Client: The target is a TfoX N-terminal domain-containing protein from the Parcubacteria group.

Target sequence: MSTSAEYTDYVLDQLSSLGVIHTSKMFGGVLLIIYGTQLGVIIEDILYFKVTAPELQTKLQTQGSQQFTYTRKDKEEPVVIKNWWSVPEEILEDRDKVVDLANITLGREDL

Starting minibinder: GSAIEELIDLLLKLVGELFEVAKEESPENERVFISMVQVYLEFVEDIKENSKDKESKALLKDVEKYLKKLLSHPDKAEEIIAELKRELIEAESN

Predicted starting complex, target first:
Amino acid sequence: MSTSAEYTDYVLDQLSSLGVIHTSKMFGGVLLIIYGTQLGVIIEDILYFKVTAPELQTKLQTQGSQQFTYTRKDKEEPVVIKNWWSVPEEILEDRDKVVDLANITLGREDL
Amino acid sequence: GSAIEELIDLLLKLVGELFEVAKEESPENERVFISMVQVYLEFVEDIKENSKDKESKALLKDVEKYLKKLLSHPDKAEEIIAELKRELIEAESN
């Protein structure tokens, strides 16, 4: 379970217009923080944003987003971490789209 | 290797990561620290809600209490983290 420096650098570049993004190690991945607020996590080279609005969750799901899951060794079902949704590659690769999504999740813009 | 032992190992990593940020006192590190605690609290709550065994739920309830205490008393972060670490080590030894 790890995240490459190359992927992390790519994500930071795509999000650079948001401002100064701080990173911290978290469960072998990277926590992204902006203005004292959690922006996202990168785990196993997948970027997740914190998405709490059900309408946005549904929209992202139709675009291929999935909730982050954690599988325990002796358990049959993964534990869903309900508010952390993967950013679809189509959105991530388009700087305008991923920044717009980030601003919505940060509460700076409406859905 | 059991589910509780795996969970304790994960929580000990959480403690180590929080401690490293808490050691550096600056306004920027405090904001990073609060953000980390908030994310970890969210993960712990979801894992607790979906755990079936009483031992894991009880451990996660205790960890949740410490994480909430960190949000309320960031000025005592190192002390609170040390207490949580001691509880996890004790739980691992049993």

How does the binder sit?

Consultant: Its first helix runs past target F27, Y70 and R72. Its second lies across the target's strands, from I33 to W84, and reaches the loop around I81. Every structure and effect here is computed, not measured. Each mutant is compared with the template, the best design so far.

Client: Evaluate L14Q+E17P: better binder, worse, or equivalent?

Consultant: Predicted to be worse. In the first helix, Q14 keeps the contact with target F27 and adds a backbone hydrogen bond. But P17 loses glutamate's hold on target K25, M26 and F27, and proline may also distort the helix.

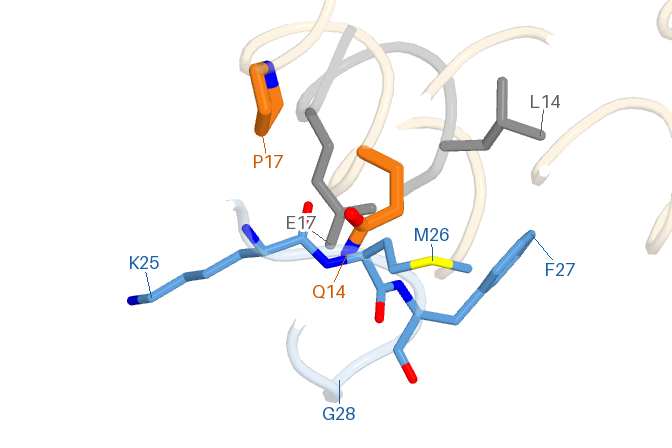
L14Q+E17P near target K25, M26 and F27, with old side chains gray, new ones orange and target residues blue. The close-ups each come from a single predicted structure, whose polar contacts are dashed; a bond that most other predictions lack is treated as absent in the text.

Client: Give a verdict on S35F: tighter, looser, or the same?

Consultant: Much looser, in the prediction. This second-helix serine touches target I33 and hydrogen-bonds to the backbone of G36. With phenylalanine, no reliable binding arrangement emerges, perhaps because the ring lacks room.

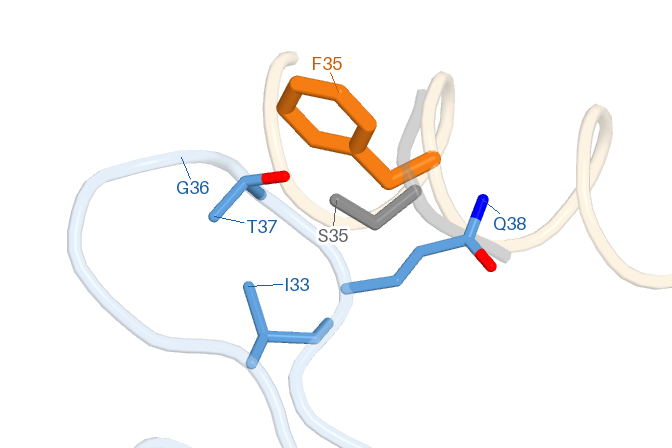
S35F beside target I33, G36, T37 and Q38.

Client: What is the expected effect of R31M?

Consultant: Essentially none is expected. Methionine keeps this second-helix contact with target G36 and adds H22, so arginine's charge seems dispensable. The template stays.

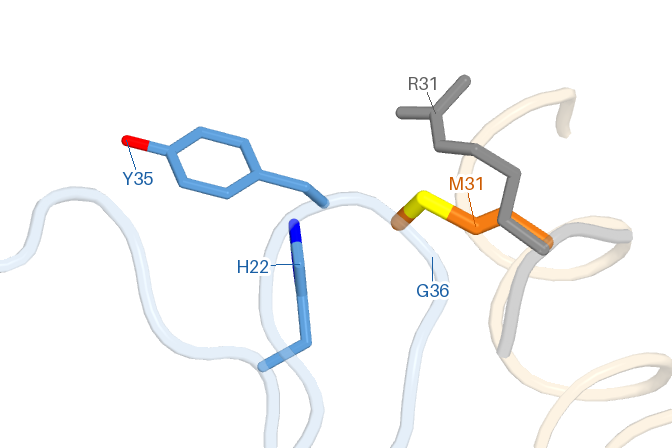
R31M beside target H22, Y35 and G36.

Client: What verdict would you give E42R+E49P?

Consultant: Unfavourable; predicted binding goes down. Binder E42 forms a salt bridge with target K50 and hydrogen-bonds to N83 and W84, whereas arginine only grazes N83. Position 49 makes no lasting contact either way, but proline could disturb the second helix, so the blame is uncertain.

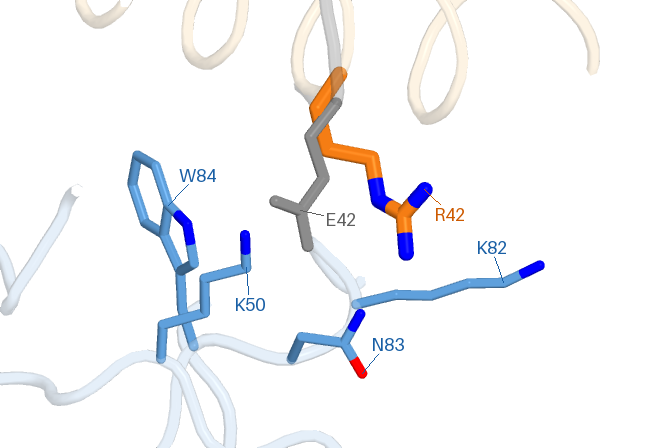
E42R near target K50, N83 and W84.

Client: Would D46S+I47V be considered affinity-maturing?

Consultant: No, predicted affinity stays about flat. Late in the second helix, serine gives up the salt bridge and backbone hydrogen bond to target K82. Valine keeps target Y70 but loses V79. The contacts don't explain why these losses cost so little.

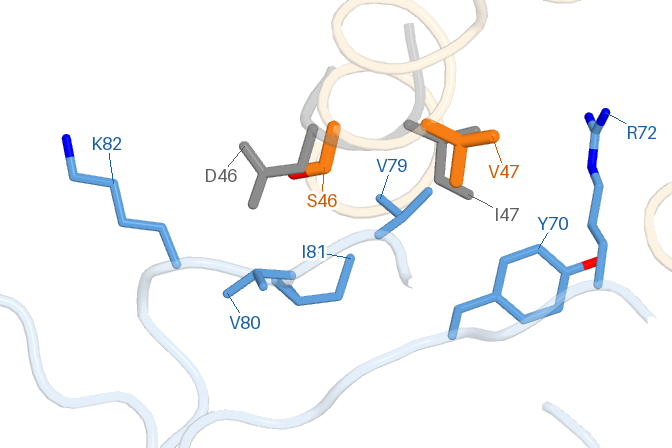
D46S+I47V near target Y70, V79, I81 and K82.

Client: Is F43H+D53N better, worse, or equivalent?

Consultant: Predicted to be far worse. Binder F43 nestles among target M26, F27, F68, I81 and W84. Histidine loses W84 and is probably too polar for this greasy patch. In the binder's loop, N53 also drops the salt bridge to target R72, so either swap could be responsible.

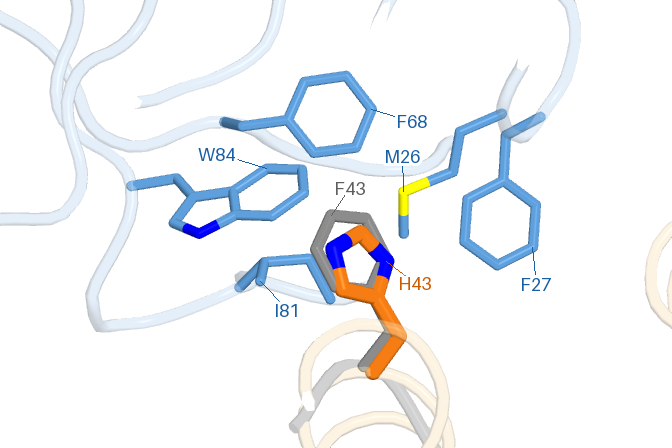
F43H among target M26, F27, F68, I81 and W84.

Client: Tighter, looser, or the same with S35K?

Consultant: Looser, as modelled. Lysine still touches target I33 but loses the hydrogen bond to G36. Taken with phenylalanine, this suggests that long or bulky side chains fit poorly here.

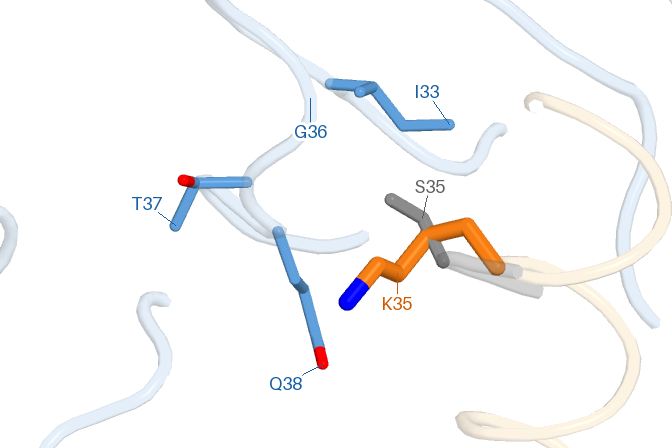
S35K beside target I33, G36, T37 and Q38.

Client: What should I expect from I47F?

Consultant: It is expected to enhance binding, and becomes the template. Phenylalanine keeps target Y70 and V79 and also reaches R72, so the broad ring probably fills this loop surface better. Binder E6, N50 and K52 gain polar contacts with target Y70, V80 and E77, respectively.

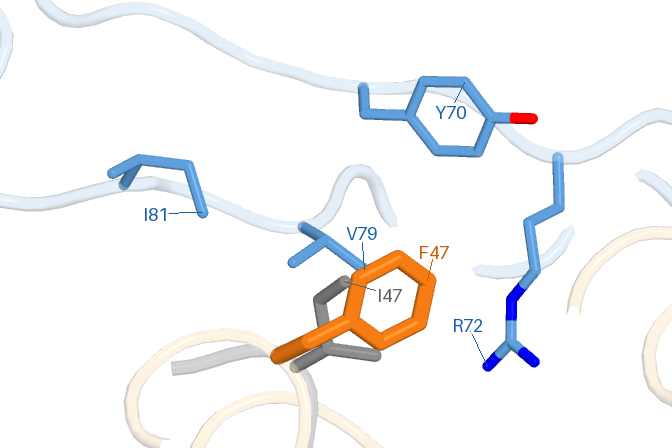
I47F near target Y70, R72, V79 and I81.

Client: What is your verdict on E6D+N50L?

Consultant: Unfavourable; computed binding falls. The shorter D6, early in the first helix, loses hydrogen bonds to target Y70 and K73 and sits near the like charge of D74. L50, ending the second helix, touches target V79 and V80 but cannot make asparagine's hydrogen bond to the V80 backbone.

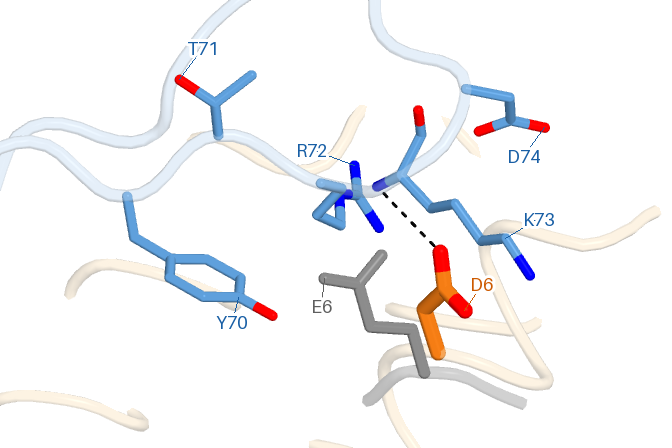
E6D near target Y70, R72, K73 and D74.

Client: Does A3L+K52R mature affinity?

Consultant: No, predicted affinity is about level, and neither swap is kept. At the binder's tip, leucine rests against target R72 as alanine does. In the loop, arginine preserves lysine's salt bridge to target E77.

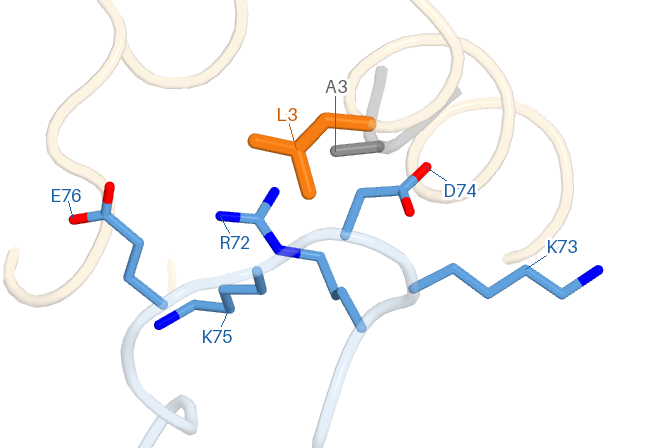
A3L beside target R72, K73, D74 and K75.

Client: Evaluate L14M+V39W.

Consultant: A better binder by prediction, and both swaps enter the template. M14 touches target F27 just as leucine does. Midway along the second helix, W39 keeps target M26 and W84, loses Q38, and adds F27, L31 and V41. That wider nonpolar coverage may help, though neither swap is seen alone.

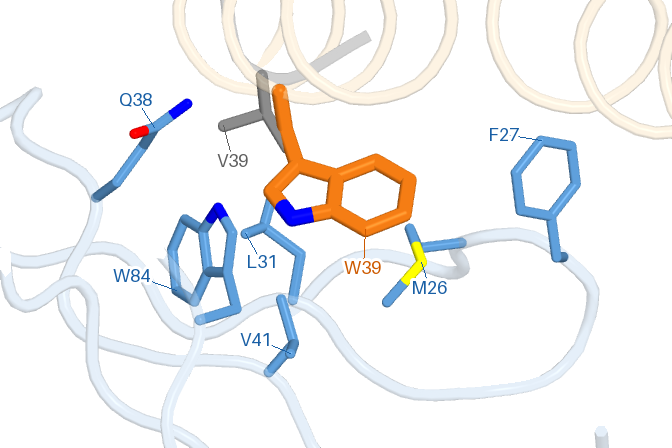
V39W among target M26, F27, L31, V41 and W84.

Client: Is L10V+F43L tighter, looser, or the same?

Consultant: Predicted to be much looser. In the first helix, V10 keeps target F27 but loses M1 and Y70. L43 keeps target I81 but loses F27 and F68. Both remain hydrophobic, so the likely problem is too little bulk to reach the target's rings.

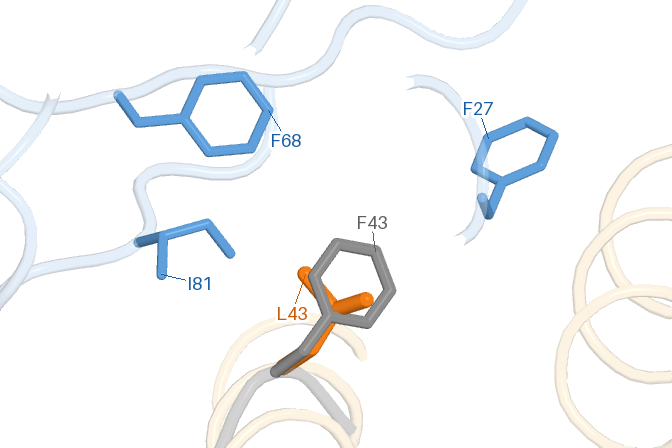
F43L near target F27, F68 and I81.

Client: What effect is expected from A3E+D46S?

Consultant: It is expected to diminish binding sharply. E3 gains a salt bridge to target K75 but loses R72 and D74, while binder D53 loses its bridges to R72 and K75. S46 again releases target K82. Since D46S is tolerated alongside I47V, E3 is the likelier cause, though the template has changed since.

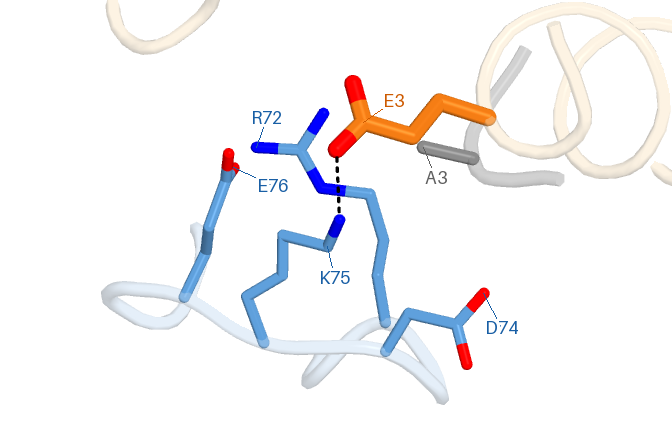
A3E beside target R72, D74, K75 and E76.

Client: And your verdict on S35V+N50Q?

Consultant: Favourable; predicted binding goes up, and the template takes both. Valine gives up serine's hydrogen bond to target G36 but fits against I33, G36, T37 and Q38, plausibly because it is compact. Q50 retains the hydrogen bond to the target's V80 backbone and adds packing there. The credit can't be divided.

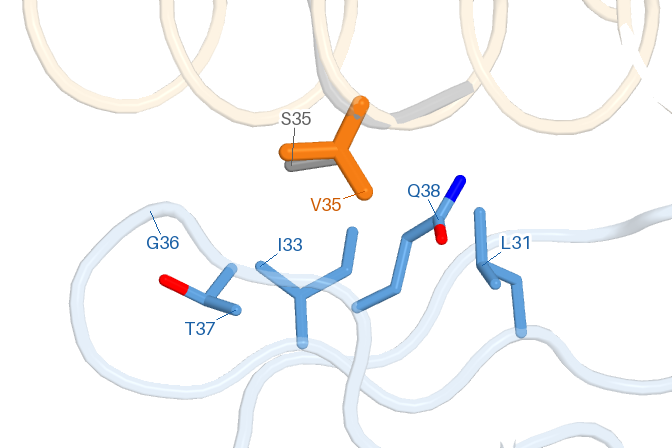
S35V beside target I33, G36, T37 and Q38.

Client: Would E6G+F47M count as affinity-maturing?

Consultant: No, it severely erodes predicted affinity. Glycine loses glutamate's contacts with target Y70, R72 and K73, and may loosen the helix. M47 still meets target Y70, R72 and V79, though without a flat ring. The lost contacts point toward position 6, but both swaps may contribute.

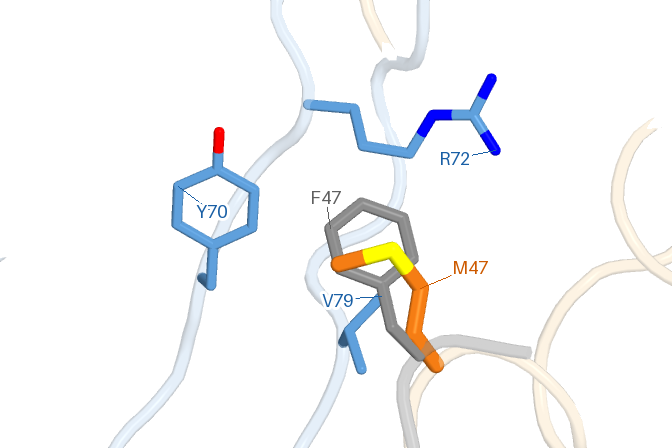
F47M near target Y70, R72 and V79.

Client: Better, worse, or equivalent with W39T?

Consultant: Predicted to be better, so it becomes the template. Threonine keeps target M26, L31 and W84, loses F27 and V41, and restores Q38. Tryptophan's bulk is evidently unnecessary. A small, partly polar group may suit the spot beside Q38, but the contacts don't settle the reason.

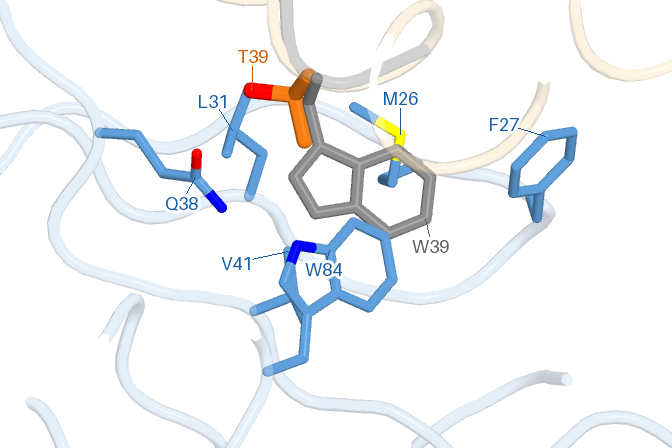
W39T among target M26, L31, Q38 and W84.

Client: Give a verdict on K13M+F33L.

Consultant: About the same predicted binding, so neither is adopted. In the first helix, methionine leans on target F27 as lysine does. Binder position 33, in the second helix, has no consistent target contact with either residue.

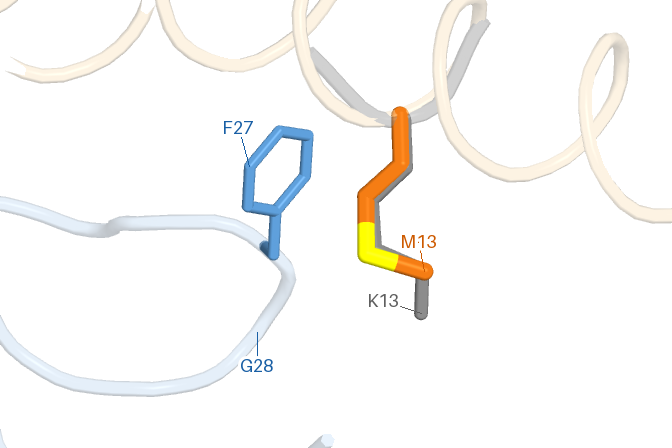
K13M beside target F27 and G28.

Client: What is the expected effect of V21I?

Consultant: No real change is expected, and the template stands. Neither side chain at this first-helix position stays in touch with the target.

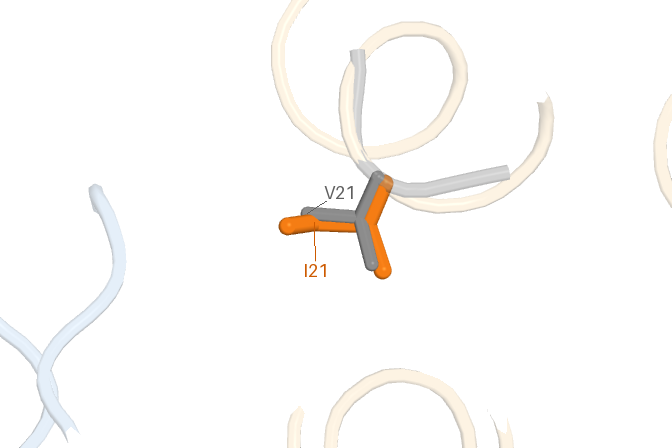
V21I, with no target residue close enough to be drawn.

Client: Which design is best overall?

Consultant: The one carrying L14M+S35V+V39T+I47F+N50Q. It is predicted to bind far better than the start, with a confidently modelled interface.

Final sequence: GSAIEELIDLLLKMVGELFEVAKEESPENERVFIVMVQTYLEFVEDFKEQSKDKESKALLKDVEKYLKKLLSHPDKAEEIIAELKRELIEAESN

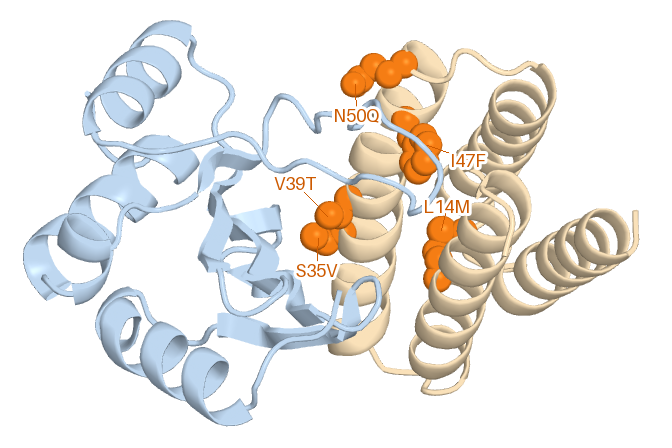
The final complex, with the target pale blue, the binder pale orange and side chains that differ from the start as orange spheres.

Client: What does this target want from a binder?

Consultant: The predictions favour a nonpolar centre: phenylalanine at binder 43 against target F27, I81 and W84, another at 47 against Y70, R72 and V79, and L10 and M14 around F27. Against the target's strands they favour compact side chains, valine at 35 and threonine at 39.

Around that centre, the favoured design has glutamate at 6 for target Y70 and K73, at 17 for the F27 backbone, and at 42 for K50. An amide at binder 50 reaches the V80 backbone, and D53 pairs with target R72 and K75. Binder 13, 21, 31, 33 and 52 tolerate the swaps tried.

The predictions argue against long or bulky residues at 35. Less certainly, because these swaps come in pairs, they also disfavour helix prolines, smaller or more polar residues at 43, shortening 6 or 10, an acid at 3, and reversing the charge at 42.